Side-chain replacements in a minibinder against a PaaI family thioesterase

The starting design is an 81-residue minibinder that lays its first strand along an exposed strand of a PaaI family thioesterase from an Atribacteria bacterium. Every structure and binding effect described here comes from computation, not measurement.

Target sequence: MDYPNTQHCFLCGNQNPMGFKLKFKEESGDTISETTIPSQYQGFDGVVHGGIVATFLDEIMAQAVKKSGQKALTGTLTVKYRKPCRTDEQIQMKGRIVEINGRIIKAQGEIIQDQEVVAEGEGIFVVPRNTELNES

Starting binder: SLEEEIKKYRQEKYIKIIYYMSQLGPASSAGGDLEVTIIFLPVDPDVEIDEDQLKEVKKILKNKNTITFIVYIKYFKEFFN

In silico complex, binder last:
């Protein structure tokens, strides 16, 4: 499970030789990270694959949930693609929790490039019962 | 119905996993107001899906403004094993 043991996660894992090794900081309730996505992750030439954009949004929202002390799994991921995300140029991603209701955690995220929001995310994360986490 | 689909996949010996659609690649090139929702539904027989989660899923499925993909998963199988 990526959440409790993420040492080799290709986004946040420090031990993945092909990974982005994302680092996260907290500012005013937002979880923030910055990186550059190389062209190896493109869909159309020079444009980051939409699935990769979605993956970064999921990651930044999941990190916000993790920072709150919750062990949760993504239940839904909604992505709004606003503008093309270019490869080889810096992005900033931000995530935050917007609601906690029982085992349901709602989060929002965004990816910013050239001071413009290129994509937005909404996530519903679910805290499993202990038995769900303990079964293989 | 959604409940019938979940029950069906719980009874299968092998689970079919509907992957992220290849259409997500072009989605980031669309520009404007493209909205895509991916729903992860556990199908393990001993996993109870939270009632509030189901309500949110049903609301999403009624939303005609989003392209929705449902991924039926087993939580306790490592994605990277």
């Amino acid at each position: 499970m990526d959440y409790p043991n993420t040492q080799h996660c290709f986004l946040c894992g420090n031990q993945n030789p092909m990974g982005f090794k994302l680092k996260f900081k907290e500012e005013s309730g937002d979880t923030i990270s910055e990186t550059t996505i190389p062209s190896q992750y493109q869909g159309f030439d020079g444009v980051v694959h939409g699935g990769i954009v979605a993956t970064f949004l999921d990651e930044i929202m999941a990190q916000a949930v993790k920072k709150s002390g919750q062990k949760a799994l993504t239940g839904t991921l909604t992505v709004k693609y606003r503008k093309p995300c270019r490869t080889d140029e810096q992005i900033q991603m931000k995530g935050r929790i917007v609601e906690i209701n029982g085992r349901i955690i709602k989060a929002q995220g965004e990816i910013i490039q050239d001071q413009e929001v290129v994509a937005e995310g909404e996530g519903i994360f679910v805290v499993p019962r202990n038995t769900e986490l303990n079964e293989s | 119905s959604l409940e019938e689909e979940i029950k069906k996949y719980r009874q299968e010996k092998y689970i079919k996993i509907i992957y992220y659609m290849s259409q997500l690649g072009p989605a980031s090139s669309a520009g404007g107001d493209l909205e895509v929702t991916i729903i992860f539904l556990p199908v393990d027989p001993d996993v109870e899906i939270d009632e509030d989660q189901l309500k949110e899923v049903k609301k999403i499925l009624k939303n005609k403004n989003t392209i929705t993909f449902i991924v039926y998963i087993k939580y306790f199988k490592e994605f990277f094993n």

Binder residues Leu34, Val36, Ile38 and Phe40 form backbone hydrogen bonds with the target's Tyr81, Val79, Leu77 and Gly75, respectively. On one side, the end of the binder's first helix and the following loop meet target Phe44, Gly50 and Gly51. On the other, its second helix covers target Thr76, Ile124 and Val126. Each variant is built on and compared with the incumbent, the best design so far.

The binding outlook for Glu35Val is likely neutral. This binder strand residue rests against target Thr78 and Lys80 as glutamate, but only Lys80 as valine, while binder Asp33 also comes to touch Lys80. The acid seems dispensable here, and the starting design remains the incumbent.

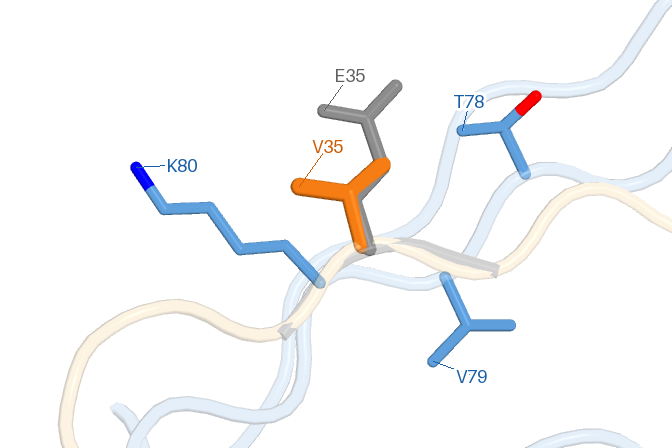
Glu35Val near target Thr78, Val79 and Lys80, with the old side chain gray, the new one orange and target residues blue. Only one of the repeated predictions is pictured each time, with dashes for its possible hydrogen bonds; the text follows the consensus of the predictions, so the two can differ.

The Phe76Leu + Glu78Pro variant shows essentially unchanged predicted binding. In this binder loop, Phe76 only grazes target Leu133, and Leu76, Glu78 and Pro78 make no lasting contact. Binder Glu35 also loses touch with target Lys80. Little interface seems to be at stake, and the pair is dropped.

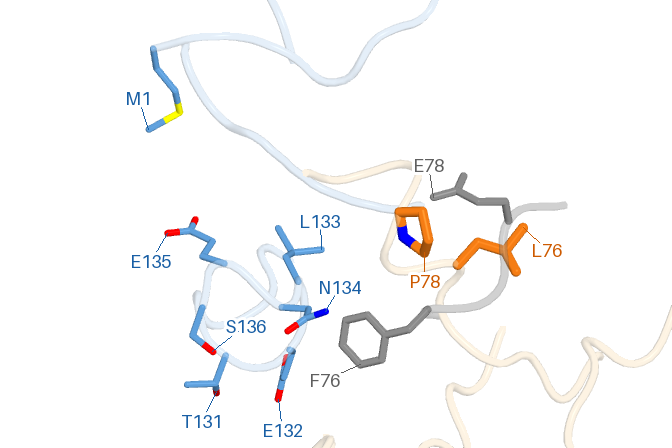
Phe76Leu + Glu78Pro with target Met1 and the stretch from Thr131 to Ser136.

With Ile38Phe + Gln53Leu, the modelled complex strengthens. Phe38 keeps the binder strand's backbone bond to target Leu77 and adds side-chain contact with it. In the second helix, Gln53 touches target Val126, whereas Leu53 reaches Gly75 as well. Binder Asp52 and Phe79 gain contacts with target Ile104 and Leu73, although binder Leu24, Ala27 and Ser28 lose some of theirs. Better nonpolar packing is a plausible cause, but neither replacement can be credited alone. This variant becomes the incumbent.

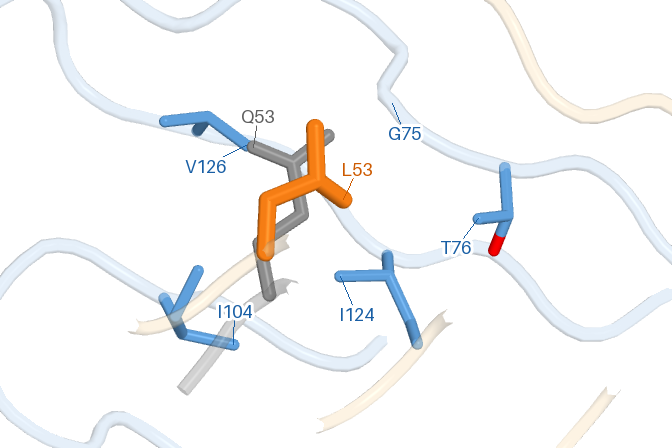
Gln53Leu among target Gly75, Thr76, Ile104, Ile124 and Val126.

Applied to the new incumbent, Pro26Glu + Glu56Leu is predicted to be neutral for binding. Binder loop position 26 touches target Phe44 either way. In the second helix, Leu56 keeps glutamate's contact with target Ile124 but cannot form its salt bridge to Lys106. That bridge appears expendable in this combination, which is not kept.

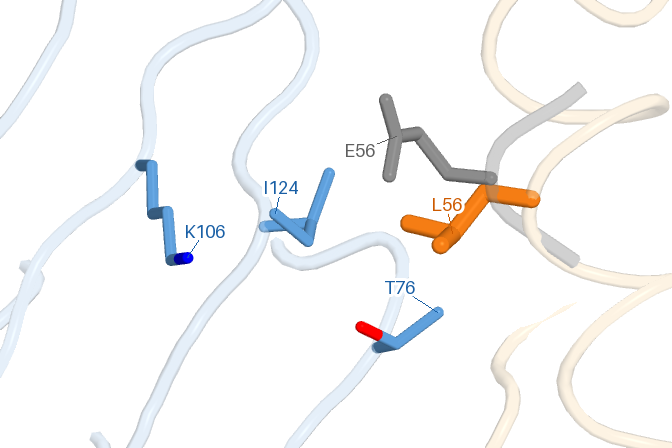
Glu56Leu beside target Thr76, Lys106 and Ile124.

Following Glu78Tyr, the binder is expected to hold the target about as strongly as before. Neither side chain at this loop position settles against the target. A salt bridge appears between binder Glu48 and target Arg129, without evident benefit, so the incumbent stays.

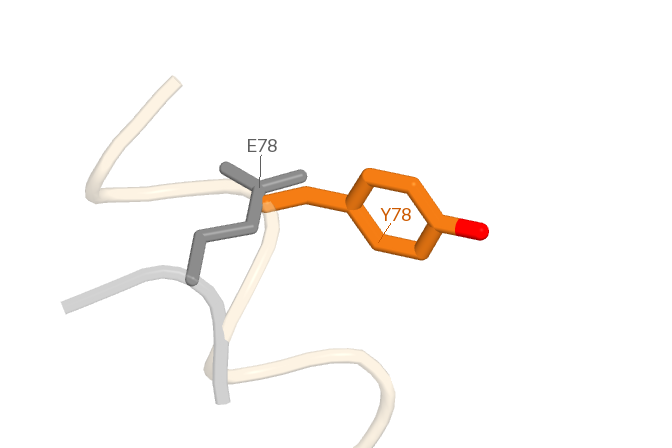
Glu78Tyr, with no target residue near enough to draw.

Per the model, Leu34Ile probably does not alter affinity. Isoleucine preserves the binder strand's backbone bond with target Tyr81 but loses leucine's side-chain contact there, while binder Asp50 settles against target Arg103. The backbone bond may matter more than the side chain. Leu34 is retained.

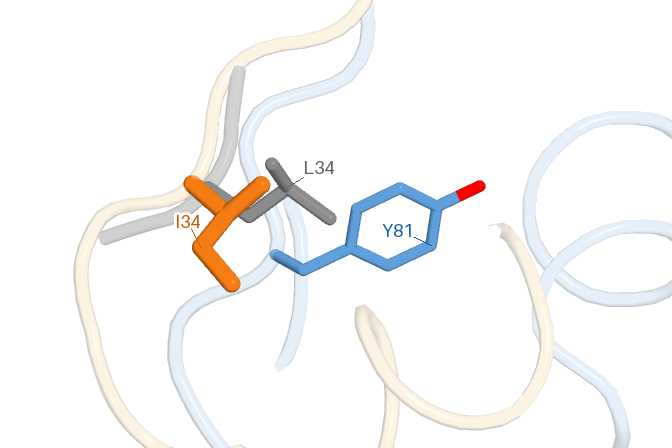
Leu34Ile next to target Tyr81.

For Leu53Lys, the predicted binding outlook is strongly negative. Leucine in the binder's second helix lies against target Gly75 and Val126, and with lysine no reliable arrangement of the complex emerges. Burying a charge on this largely nonpolar patch is probably costly in a way that the original, uncharged glutamine is not. The variant is discarded.

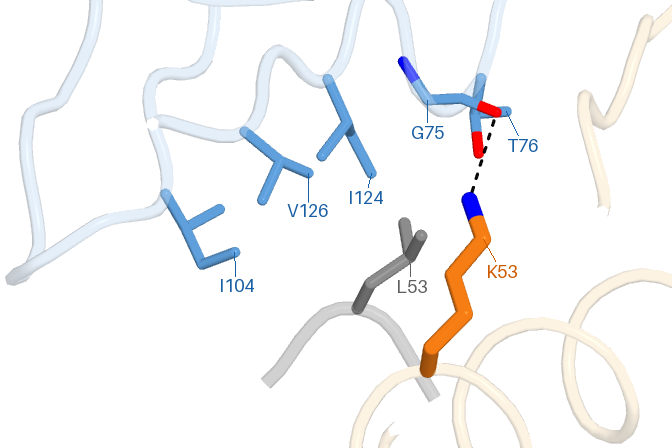
Leu53Lys among target Gly75, Thr76, Ile104, Ile124 and Val126.

The Asp33Glu + Leu34Phe variant shows about the same computed binding. At the start of the binder strand, Glu33 keeps the salt bridge to target Arg82 and also leans against it, while Phe34 reproduces leucine's contacts with Tyr81. Binder Asp50 gains contact with target Arg103, and binder Phe79 leaves target Leu73. The larger side chains seem to do much the same job and are not adopted.

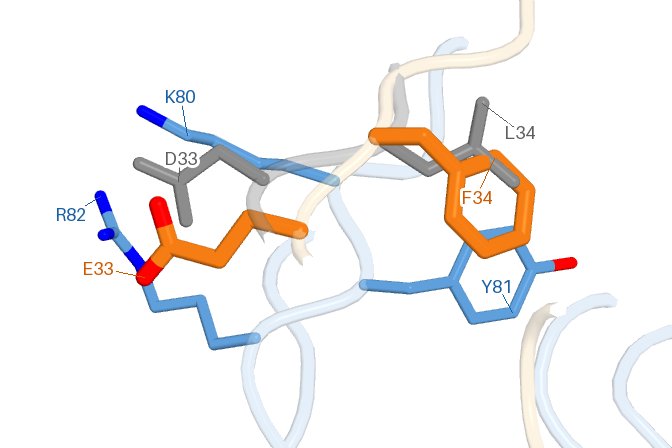
Asp33Glu + Leu34Phe with target Lys80, Tyr81 and Arg82.

Owing to Ile18Leu, the predicted complex strengthens greatly. Ile18, in the binder's first helix, has no persistent target contact, but Leu18 sits against target Gly51 and Ile52, and the binder shifts position. Its Tyr9 now touches target Leu73 and hydrogen-bonds to the Thr74 backbone, and its Arg10 forms a salt bridge with target Glu59. Binder Leu24, Ser28 and Ser29 give up contacts. The gain probably reflects the whole helix engaging, beyond what the leucine itself touches. This variant is the new incumbent.

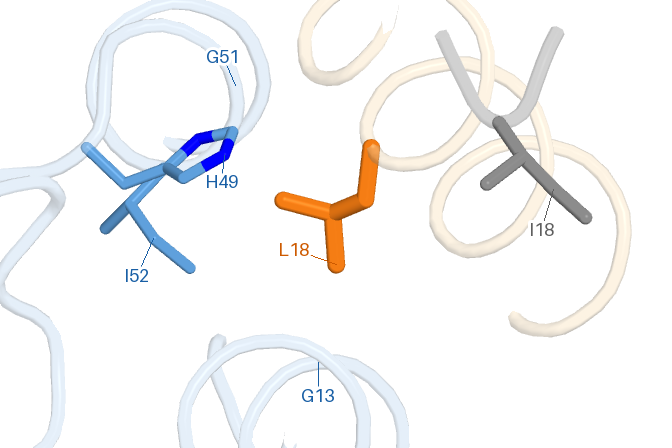
Ile18Leu near target Gly13, His49, Gly51 and Ile52, with the old binder laid onto the new pose.

In this binder, Ile17Arg is predicted to be highly detrimental to binding. Ile17 presses the first helix against target Gly51 and Thr55, whereas arginine finds no stable partner. The binder moves, losing the Tyr9 and Arg10 interactions, while its Gly25 and Ala27 regain contact with target Gly50 and Tyr81. A long, charged side chain apparently fits this close approach poorly. Ile17 stays.

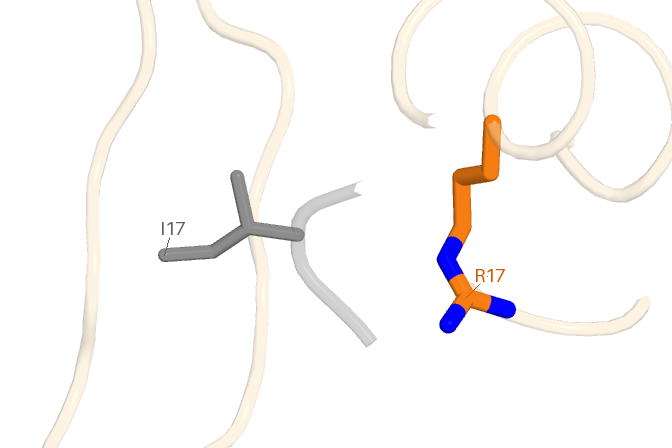
Ile17Arg, with the old binder laid onto the new pose and no target residue near enough to draw.

After Ser22Val + Val36Thr, the binder is expected to bind far more weakly. In the incumbent, first-helix Ser22 hydrogen-bonds to target His49, and strand residue Val36 pairs with the backbone of target Val79. The variant yields no dependable complex. Valine lacks serine's hydroxyl, and threonine adds polarity to the paired strand, so either or both could be responsible. The pair is rejected.

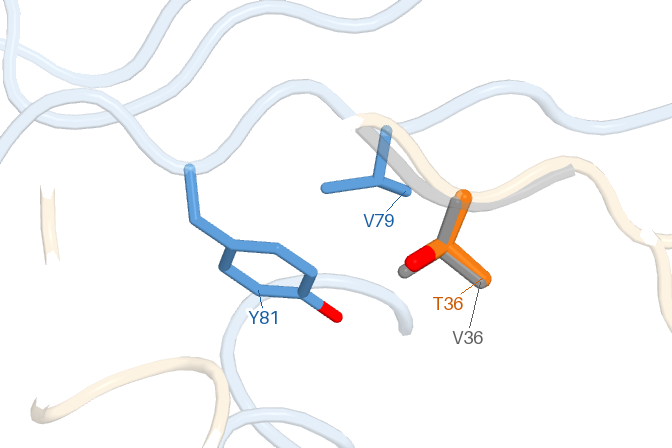
Val36Thr beside target Val79 and Tyr81.

According to the model, Tyr75Val probably leaves affinity where it is. Both side chains at this binder loop position touch target Leu73, suggesting that a small nonpolar group suffices. The incumbent is unchanged.

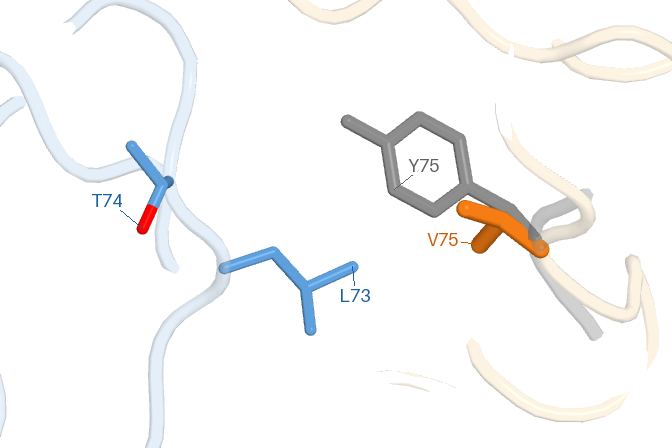
Tyr75Val near target Leu73 and Thr74.

The binding outlook for Phe80Lys is likely neutral. Near the binder's C-terminus, phenylalanine makes no consistent contact, and lysine merely brushes target Asn130 and Glu132. Binder Leu18 also picks up target Phe10. These additions seem too marginal to matter, and Phe80 is retained.

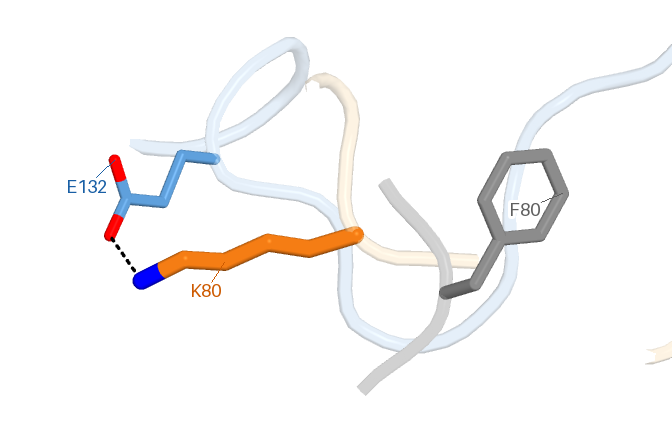
Phe80Lys near target Glu132, with the old binder laid onto the new pose.

The Ser22Tyr + Phe40Asn variant shows much poorer predicted binding. Tyr22 in the binder's first helix only skims target His49, losing serine's hydrogen bond. On the strand, Asn40 keeps both contacts with target Gly75 but trades phenylalanine's packing against Thr74 for a hydrogen bond to that residue's backbone. Binder Gly32 gains a backbone bond to target Tyr81, but binder Asp33 loses its bridge to target Arg82, and binder Phe79 leaves target Pro128 and Leu133. The blame cannot be divided, and neither replacement is kept.

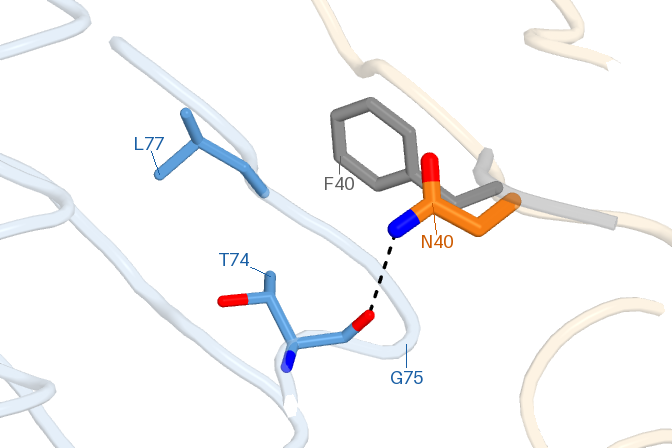
Phe40Asn beside target Thr74, Gly75 and Leu77.

With Leu18Ile + Gly31Leu, the modelled complex holds about as well as before. The restored binder Ile18 keeps leucine's contacts with target Gly51 and Ile52 and adds Phe10 and Thr55. In the binder loop, Gly31 lightly touches target Tyr81 through Lys83, while Leu31 makes no regular contact. Binder Ala30 meets target Pro84, and binder Gly32 loses its backbone bond to target Arg82. Isoleucine can therefore occupy this site too, at least alongside Leu31. The contacts do not explain why it fails to earlier. The incumbent stays.

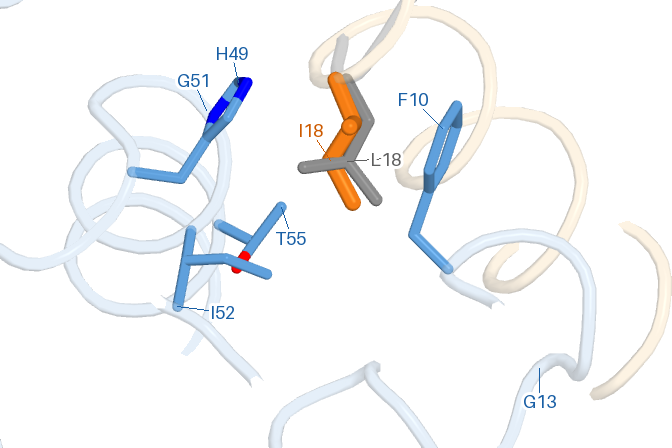
Leu18Ile among target Phe10, Gly13, His49, Gly51, Ile52 and Thr55.

Applied to the incumbent, Glu35Met is predicted to be neutral for binding. Methionine on the binder strand keeps glutamate's contact with target Thr78 but not Lys80, and binder Gly32 loses its backbone bond to target Arg82. As with valine, the position appears tolerant, and Glu35 remains.

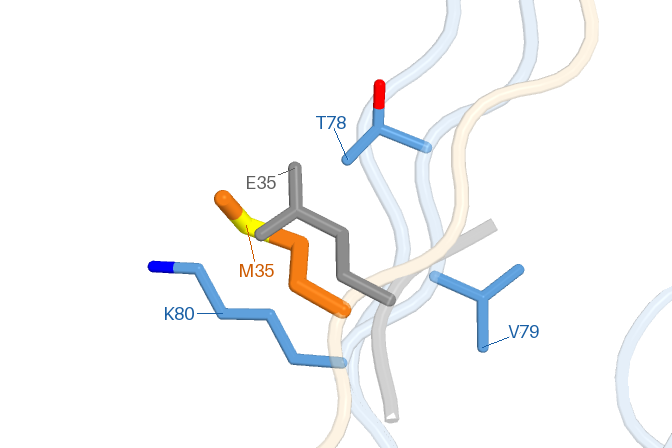
Glu35Met near target Thr78, Val79 and Lys80.

Following Leu18Trp + Phe40Tyr, the binder is expected to bind much more weakly. Tyr40 preserves the strand's contacts with target Thr74 and Gly75, but Trp18 loses leucine's hold on Gly51 and Ile52. The binder shifts, and its Tyr9 and Arg10 interactions disappear. Tryptophan may be too bulky for the first helix to seat, though a cost from the tyrosine cannot be excluded. The variant is set aside.

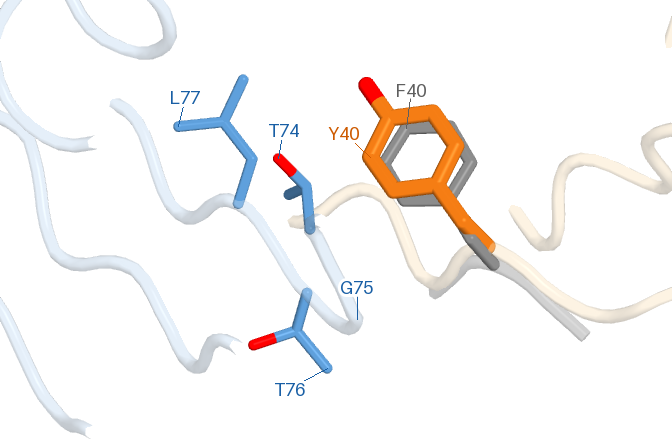
Phe40Tyr beside target Thr74, Gly75, Thr76 and Leu77.

The best design overall carries Ile18Leu + Ile38Phe + Gln53Leu. Its predicted binding is far better than that of the start, and its interface is modelled with confidence.

Final binder: SLEEEIKKYRQEKYIKILYYMSQLGPASSAGGDLEVTFIFLPVDPDVEIDEDLLKEVKKILKNKNTITFIVYIKYFKEFFN

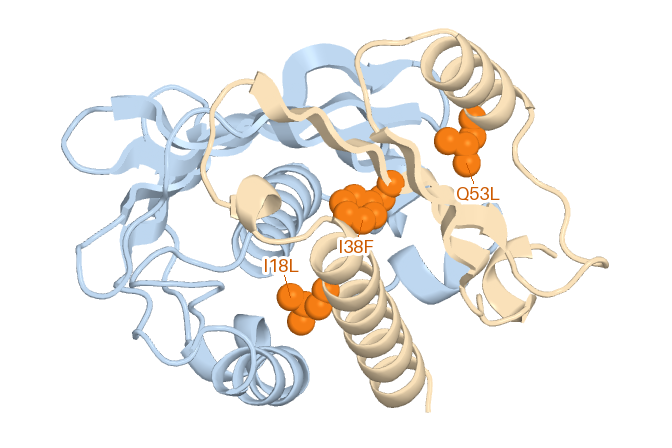
The whole final complex, with the target pale blue, the binder pale orange and side chains that differ from the start as orange spheres.

For this target, the predictions favor a binder strand paired along target Gly75 to Tyr81, with a helix seated on either side. The best design's strand has Val36 and aromatic residues at 38 and 40, with Phe38 against target Leu77. In the second helix, binder position 53 favors a nonpolar residue such as leucine over target Gly75 and Val126.

In the first helix, the predictions favor medium aliphatic side chains at binder positions 17 and 18, against target Gly51, Ile52 and Thr55. Binder Tyr9 reaches target Leu73 and Thr74, while binder Arg10, Lys13 and Tyr14 supply polar partners for target Asp58 and Glu59. Binder Ser22, with its hydrogen bond to target His49, looks worth preserving, although it is only ever changed in pairs.

The predictions argue against positive charge at binder positions 17 and 53, and against the combinations Ser22Val + Val36Thr, Ser22Tyr + Phe40Asn and Leu18Trp + Phe40Tyr. Binder positions 26, 33 to 35, 56, 75, 76, 78 and 80 accept the replacements tried, with no clear predicted gain.